The starting design is a 68-residue minibinder against the universal stress protein UspA from Roseateles.

Target sequence: MYAKILVPVDGSPTSNAGLAEAIRLAKLSGGEIQLLHALDLQAFAMMSSAGLGITPDNFEQIRGAGRKVLDDAAAQVTAAGIAVTTQLSESLASRVSDLVTEACRAWGGEVIVLGTHGRRGFSRALLGSDAELIVRYAEVPVLLVRGPKVD

Starting binder sequence: MKLKFSVEEDEDGIVWIFQRLPNGSILAHTARLENPGVIRLIDEDGNEYEFYYSSSNDLFNKLKKEIQ

Folding the sequences together gives this model.
């Protein structure tokens, strides 16, 4: 039960809180983790078309930064003794929620773990837009993990 | 042991269930109109409870009885 755990990561303290809880869950279930990081290629494409000095080398730096986010997260999972795979998503046309739910379906994930800002109550209205869409369209449960409070 | 969760139905007939866990995390589920299925809720002691349903309306009615 909950042996295949999908964890979107972006290197933030909020996503790190989600990752920590996912590792704890994997230890309990004897499960494995797939890490997902989505590159914002729409912003990159818009900056390039505007002549803002975006080059193939700059794109590789953005991709390299995204790979580092995944590698750093994967090292934490491996250090905990948990099997891990990574996926770097480079789609131009998809929202983050679409990327997350499709990756989960394609991999056969059983739960998605998301870090969120602190939440109060049990209400759909308290979700951020990406989290709401993920919960709405995921075919599996979503574990919402409170990250550190800011502001 | 009592289950602690909230349940909502949206305009499209999707049922949303939020369960607060002892560590403050929230386990969220949705159920859709046209798909039978099962929702698993966890009490404060980690015991699992399964709710089989034939539709989102069936699930909503079953869960409303559990809240009362």
């Amino acid at each position: 039960m909950y042996a295949k755990i999908l964890v979107p990561v972006d290197g933030s303290p909020t996503s790190n809180a989600g990752l920590a809880e996912a590792i704890r869950l994997a230890k309990l279930s004897g499960g494995e983790i797939q890490l997902l990081h989505a590159l914002d290629l729409q912003a990159f494409a818009m900056m390039s078309s505007a002549g803002l000095g975006i080059t193939p080398d700059n794109f590789e730096q953005i991709r390299g930064a995204g790979r580092k986010v995944l590698d750093d997260a994967a090292a934490q999972v491996t250090a905990a003794g948990i099997a891990v795979t990574t996926q770097l998503s480079e789609s131009l046309a998809s929202r983050v929620s679409d990327l997350v739910t499709e990756a989960c379906r394609a991999w056969g994930g059983e739960v998605i773990v998301l870090g969120t800002h602190g939440r109060r109550g049990f209400s759909r209205a308290l979700l951020g837009s990406d989290a709401e869409l993920i919960v709405r369209y995921a075919e599996v449960p979503v574990l919402l993990v409170r990250g550190p409070k800011v502001d | 042991m009592k289950l602690k969760f909230s349940v909502e139905e949206d305009e499209d007939g999707i049922v949303w269930i939020f369960q607060r866990l002892p560590n403050g995390s929230i386990l969220a589920h949705t159920a859709r109109l046209e798909n039978p299925g099962v929702i698993r809720l966890i009490d404060e002691d980690g015991n699992e409870y399964e709710f089989y349903y034939s539709s989102s309306n069936d699930l909503f009615n079953k869960l409303k009885k559990e809240i009362q």

All structures here are computed, and each outcome reflects how a structure prediction rates the variant's interface, not a measurement.

The binder's third strand lies alongside a strand of the target, with backbone hydrogen bonds from binder Ile26 to target Leu144 and from binder Ala28 to target Val142. On the binder's second strand, Trp16 rests against target Arg124, Glu132, Val135 and Arg136, while Phe18 meets the region around target Phe122. Binder Asp10 and Asp12 form salt bridges with target Arg136. Each variant is compared with the reference, the best design so far, which is initially this one.

The first variant has glutamate in place of both Leu21 and Ala28 of the binder, and the modelled interface deteriorates sharply. In the reference, Leu21 only grazes target Leu143, whereas Ala28 sits against target Val135 within the strand pairing. The variant cannot be placed reliably on the target. A charge in the nonpolar surroundings of position 28 is a plausible cause, although the two replacements are not separated here.

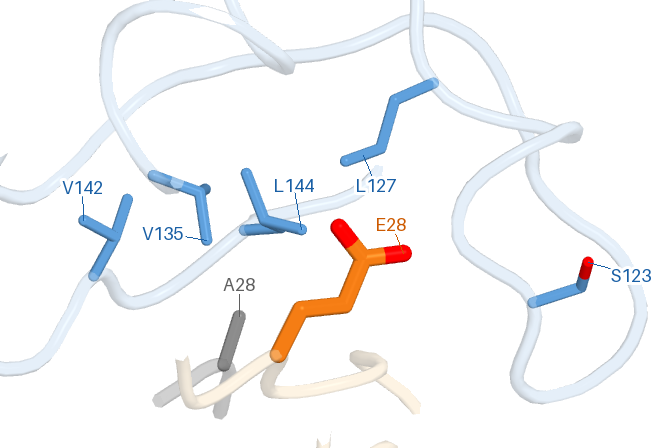
Glutamate in place of Ala28, overlaid on the earlier design's pose, with the old side chain gray, the new one orange, and target Ser123, Leu127, Val135, Val142 and Leu144 blue. Throughout, dashed lines are the polar contacts of just the one model drawn; only those that persist from model to model count as bonds in the text.

With methionine in place of binder Lys4, the modelled interface is essentially unchanged. Neither side chain makes a lasting contact with the target from this loop position, so the lost charge appears to matter little. The starting design remains the reference.

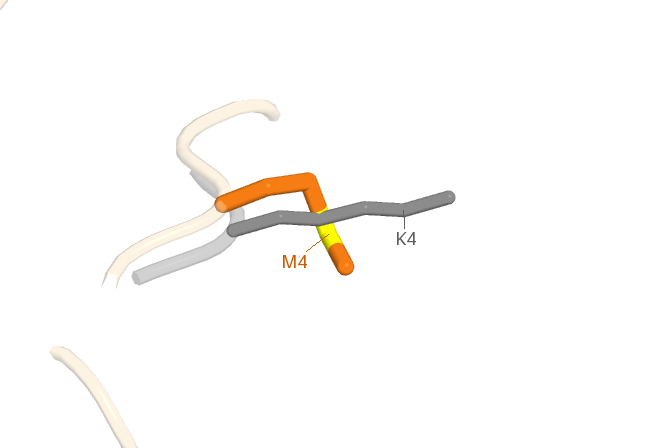
Methionine in place of Lys4, with no target residue near enough to be drawn.

Tyrosine in place of binder Gln19 leaves the modelled interface about where it was. The glutamine, on the second strand, only brushes target Phe122, and the tyrosine ring finds no consistent partner. The replacement is not kept.

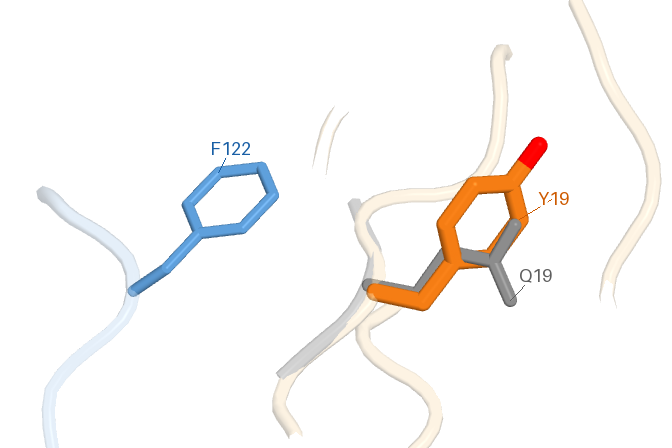
Tyrosine in place of Gln19, shown with target Phe122.

Arginine in place of Gln19 is next combined with valine in place of Ile26, and the modelled interface deteriorates. Binder Ile26 both pairs with the backbone of target Leu144 and packs against that residue, while Gln19 is peripheral. The shorter valine may weaken this packing, or the added positive charge may be unwelcome near an arginine-rich target loop. The variant's placement is too uncertain to tell.

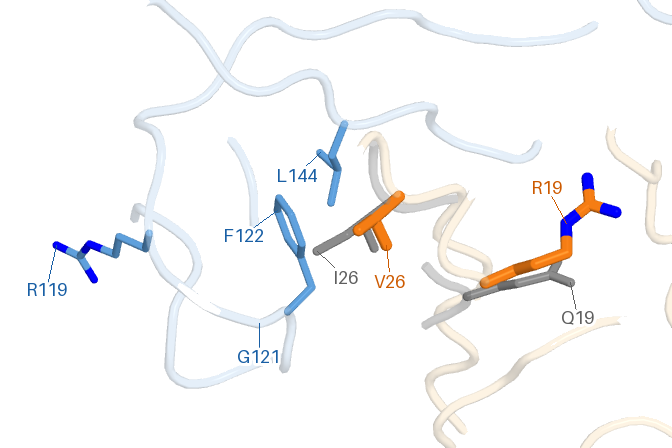
Valine in place of Ile26 and arginine in place of Gln19, with target Arg119, Gly121, Phe122 and Leu144.

When serine stands in place of binder Asn23, the modelled interface improves. The asparagine, in the loop between the second and third strands, hydrogen-bonds to target Glu21, which the serine only just reaches. The contacts do not explain the gain, though a smaller residue may suit the turn. This variant becomes the reference.

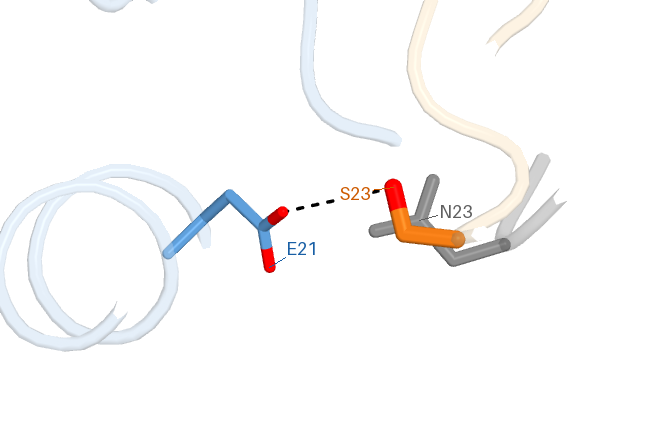
Serine in place of Asn23, beside target Glu21.

With valine in place of binder Phe5, the modelled interface deteriorates. Neither loop residue holds a contact with the target, but elsewhere binder Thr30 loses a hydrogen bond to the backbone of target Arg136, and binder Arg32 comes away from target Tyr137. The phenylalanine may therefore help indirectly, by supporting the binder's shape, and it is retained.

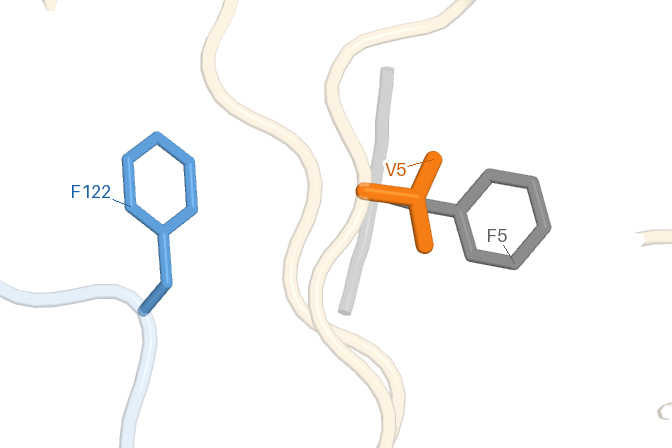
Valine in place of Phe5, shown with target Phe122.

Valine in place of binder Leu27 causes the modelled interface to deteriorate. From the third strand, leucine lies against target Pro141 and Leu143, whereas valine merely skims these residues and target Tyr2 and Val142. Valine generally suits strands, but it seems too short to fill this hydrophobic patch.

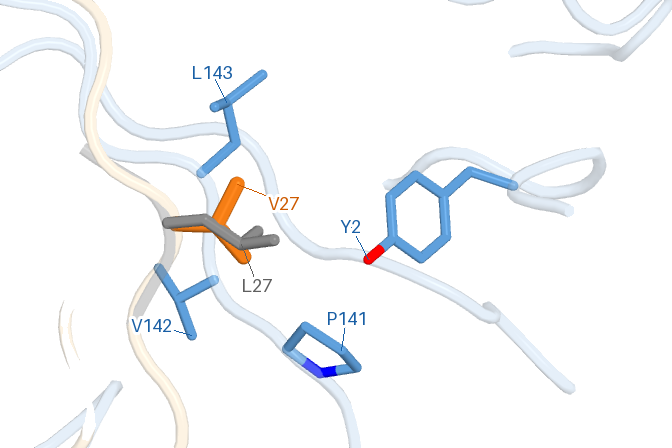
Valine in place of Leu27, with target Tyr2, Pro141, Val142 and Leu143.

The next variant carries threonine in place of Trp16 and glutamate in place of Arg20, and its modelled interface deteriorates. The broad footprint of binder Trp16 shrinks to glancing contact with target Arg124 and Val135, and position 20 no longer rests on target Phe122. Binder Glu8 and Thr30 gain packing against target Arg124 and Arg136, respectively. However, binder Glu11 loses a salt bridge to target Arg124, and binder Phe18 and Thr30 part from target Leu127 and Val135. Both replacements remove packing from the second strand, so either could contribute.

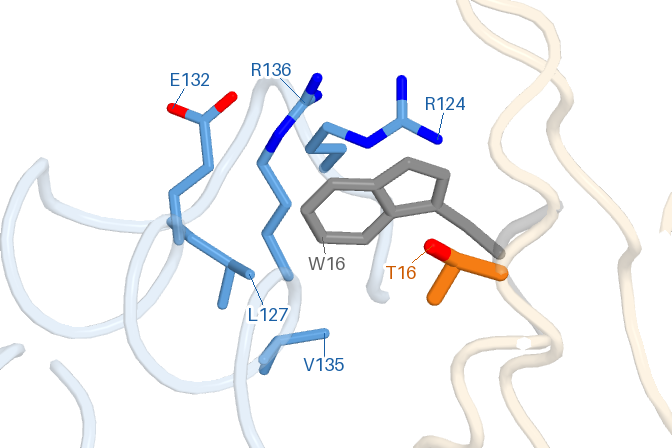
Threonine in place of Trp16, with target Arg124, Leu127, Glu132, Val135 and Arg136.

With glutamate in place of Ala28 and leucine in place of Glu48, the modelled interface deteriorates severely. Binder Glu48, on the fifth strand, has only marginal contact with target Met1 in the reference, and no dependable arrangement emerges for the variant. Both variants with glutamate at position 28 fare badly, which points to the site facing target Val135 without isolating it.

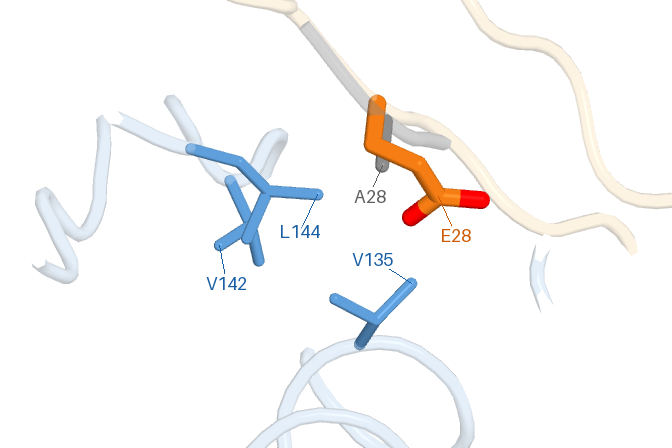
Glutamate in place of Ala28, with target Val135, Val142 and Leu144.

Lysine in place of binder Arg20 makes the modelled interface deteriorate. Arginine lies against target Phe122, while lysine keeps no regular contact with the target. Since both are positively charged, the difference is probably one of shape and reach, as arginine's flat guanidinium group is well suited to lying on an aromatic ring.

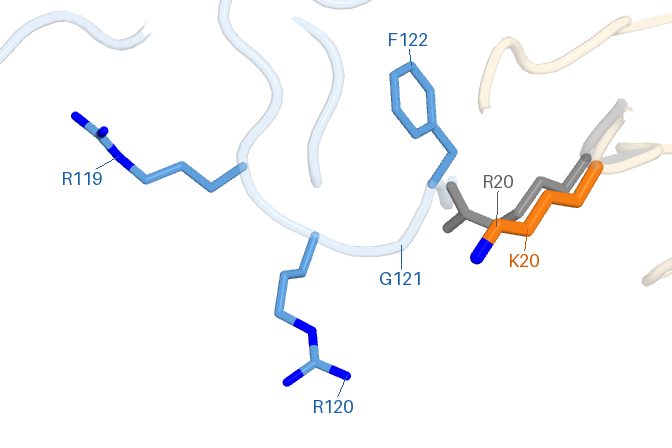
Lysine in place of Arg20, with target Arg119, Arg120, Gly121 and Phe122.

When arginine is put in place of binder Ala28 as the sole replacement, the modelled interface deteriorates greatly. Alanine's methyl group fits against target Val135 while its backbone bonds to target Val142, but with arginine the prediction settles on no trustworthy pose. Long side chains of either charge have now fared badly here, suggesting a tight, nonpolar space in which they would push the paired strands apart.

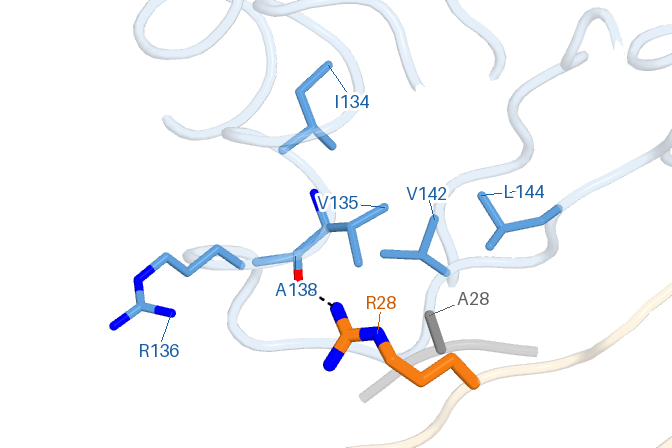
Arginine in place of Ala28, with target Ile134, Val135, Arg136, Ala138, Val142 and Leu144.

Alanine in place of Asp10 comes together with glutamine in place of Leu27, and the modelled interface deteriorates steeply. The first replacement removes a binder carboxylate that pairs with target Arg136, and the second puts a polar amide where leucine covered target Pro141 and Leu143. Both are plausible costs, but the variant's position on the target is unresolved and their shares are unknown.

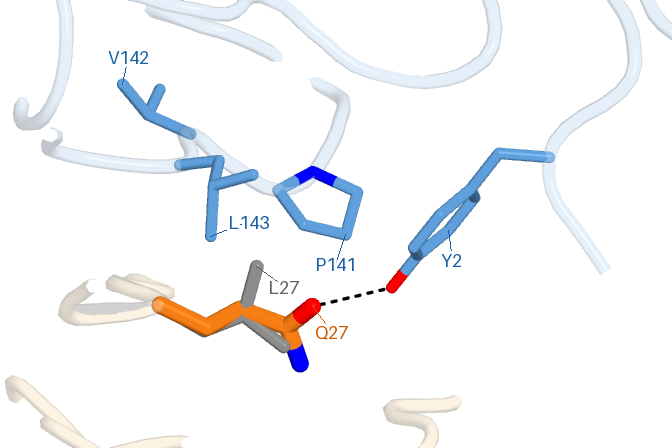
Glutamine in place of Leu27, with target Tyr2, Pro141, Val142 and Leu143.

With glutamine in place of binder Ile67, the modelled interface improves. This position lies in the helix at the binder's C-terminal end, and neither residue engages the target, so the contacts offer no explanation. Gln67 joins Ser23 in the new reference.

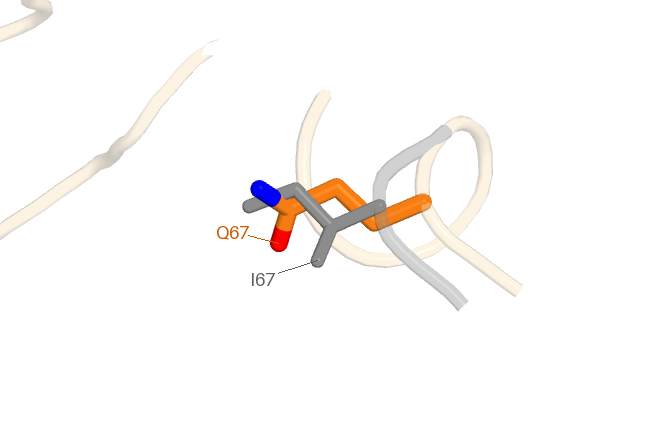
Glutamine in place of Ile67, with no target residue close enough to appear.

Threonine is then put in place of both Ile14 and Arg40, and the modelled interface improves. On the binder's second strand, Ile14 packs against target Arg136, whereas Thr14 hydrogen-bonds to it, and binder Thr30 gains packing on the same arginine. Position 40, on the fourth strand, has no persistent target contact before or after. The hydroxyl of Thr14 is an attractive explanation, but neither replacement is tested alone. Both are carried forward.

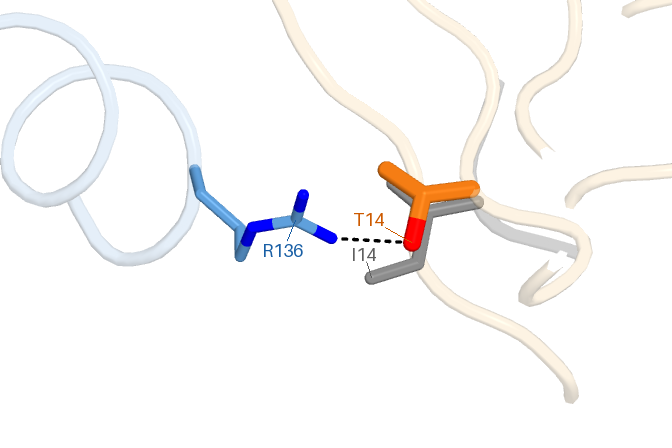
Threonine in place of Ile14, beside target Arg136.

With threonine in place of binder Trp16, this time alone, the modelled interface deteriorates. Threonine hydrogen-bonds to target Arg124 but gives up the indole's packing across target Arg124, Glu132, Val135 and Arg136. Although binder Phe18 picks up target Leu144, the links from binder Glu11 to target Arg124, Thr14 to Arg136 and Thr30 to Val135 all disappear. The large ring appears both to cover the target helix and to keep neighbouring contacts aligned.

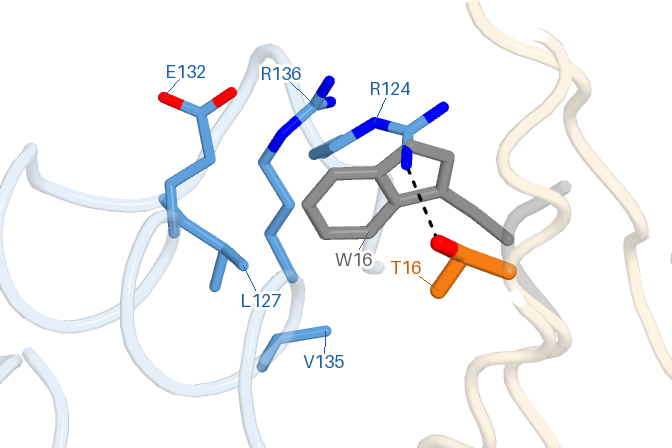
Threonine in place of Trp16, among target Arg124, Leu127, Glu132, Val135 and Arg136.

Glutamine in place of binder Thr14 causes the modelled interface to deteriorate sharply. Glutamine still hydrogen-bonds to target Arg136 and also reaches its backbone, so the contacts do not account for the loss. One possibility is that this strand position prefers a β-branched residue, as both isoleucine and threonine are, to a long, flexible one. Thr14 stays.

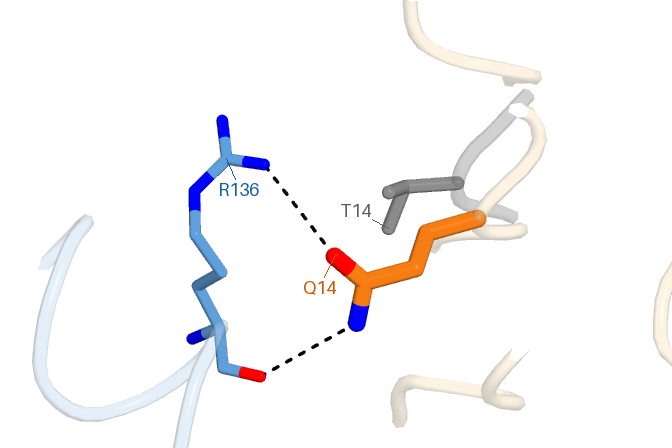
Glutamine in place of Thr14, beside target Arg136.

With lysine in place of binder Glu8, the modelled interface holds roughly level. The glutamate, on the first strand, hydrogen-bonds to the backbone of target Arg124, and the lysine has no stable partner. Binder Asp10 gains a salt bridge with that arginine, which may offset the loss. The reference is unchanged.

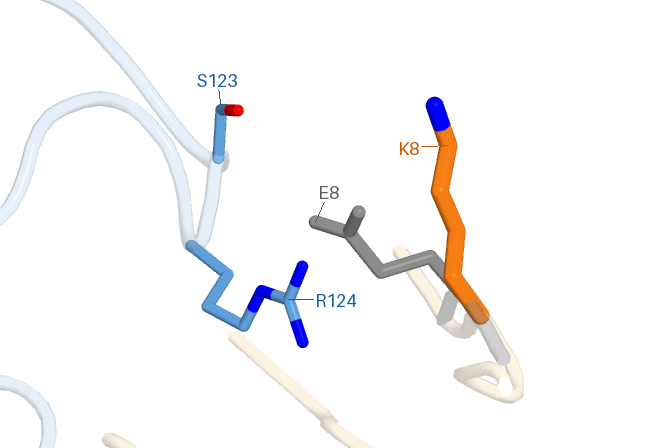
Lysine in place of Glu8, with target Ser123 and Arg124.

Isoleucine in place of Ser6 is paired with arginine in place of Asn35, and the modelled interface improves. Binder Ser6, on the first strand, lightly touches target Phe122, while Ile6 makes no sustained contact, and neither does either residue at loop position 35. Binder Phe18 also loses its packing against target Ser123, so the contacts leave the gain unexplained. Isoleucine's preference for strands might steady the sheet, but the two effects cannot be separated. Both replacements are kept.

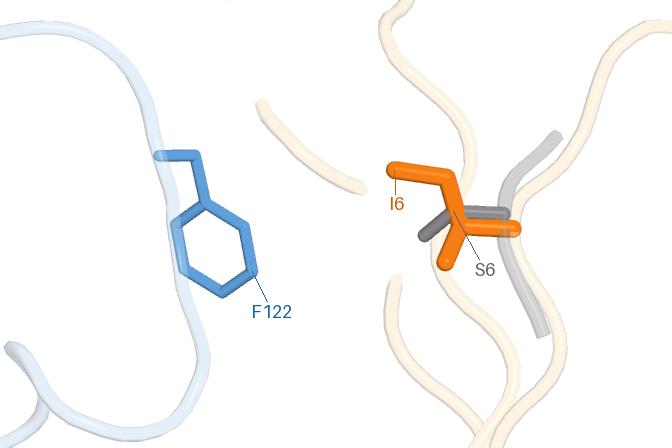
Isoleucine in place of Ser6, shown with target Phe122.

This last variant is the best overall, with a confidently predicted interface that is greatly improved over the starting one. It has isoleucine in place of Ser6, threonine in place of Ile14 and Arg40, serine in place of Asn23, arginine in place of Asn35 and glutamine in place of Ile67. In its modelled complex, binder Ser23 hydrogen-bonds to target Glu21, and binder Thr40 and Glu48 lie against target Met1.

Final binder sequence: MKLKFIVEEDEDGTVWIFQRLPSGSILAHTARLERPGVITLIDEDGNEYEFYYSSSNDLFNKLKKEQQ

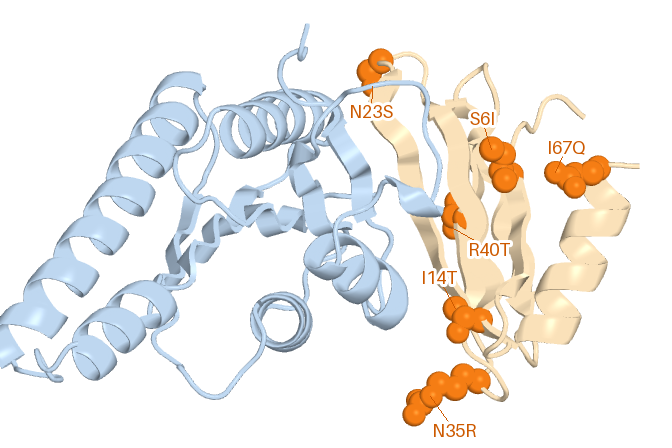
The whole final complex, with the target pale blue, the binder pale orange and the side chains that differ from the start as orange spheres.

Against this target, the predictions favor a binder strand that pairs with the backbone of target Val142 and Leu144 and carries closely fitting nonpolar side chains. That means a small alanine at binder position 28, facing target Val135, and a leucine at 27 to reach target Pro141 and Leu143. Isoleucine at 26 also appears suitable, though it is changed only in combination. On the neighbouring strand, the predictions prefer tryptophan at 16 to cover the target helix and arginine over lysine at 20, while the unvaried Phe18 packs against target Phe122 and Arg124. Target Arg136 is met by the binder's acidic Asp10 and Asp12 and by compact threonines at 14 and 30.

The predictions disfavor long, charged side chains at binder position 28 and glutamine at 14 most strongly. They also count against smaller residues at 16 and 27, and against valine at 5, even though that position makes no direct contact. Hydrogen bonds alone are a poor guide to predicted binding here, and the favored variants all leave the central strand and the aromatic side chains in place while changing residues around or away from them.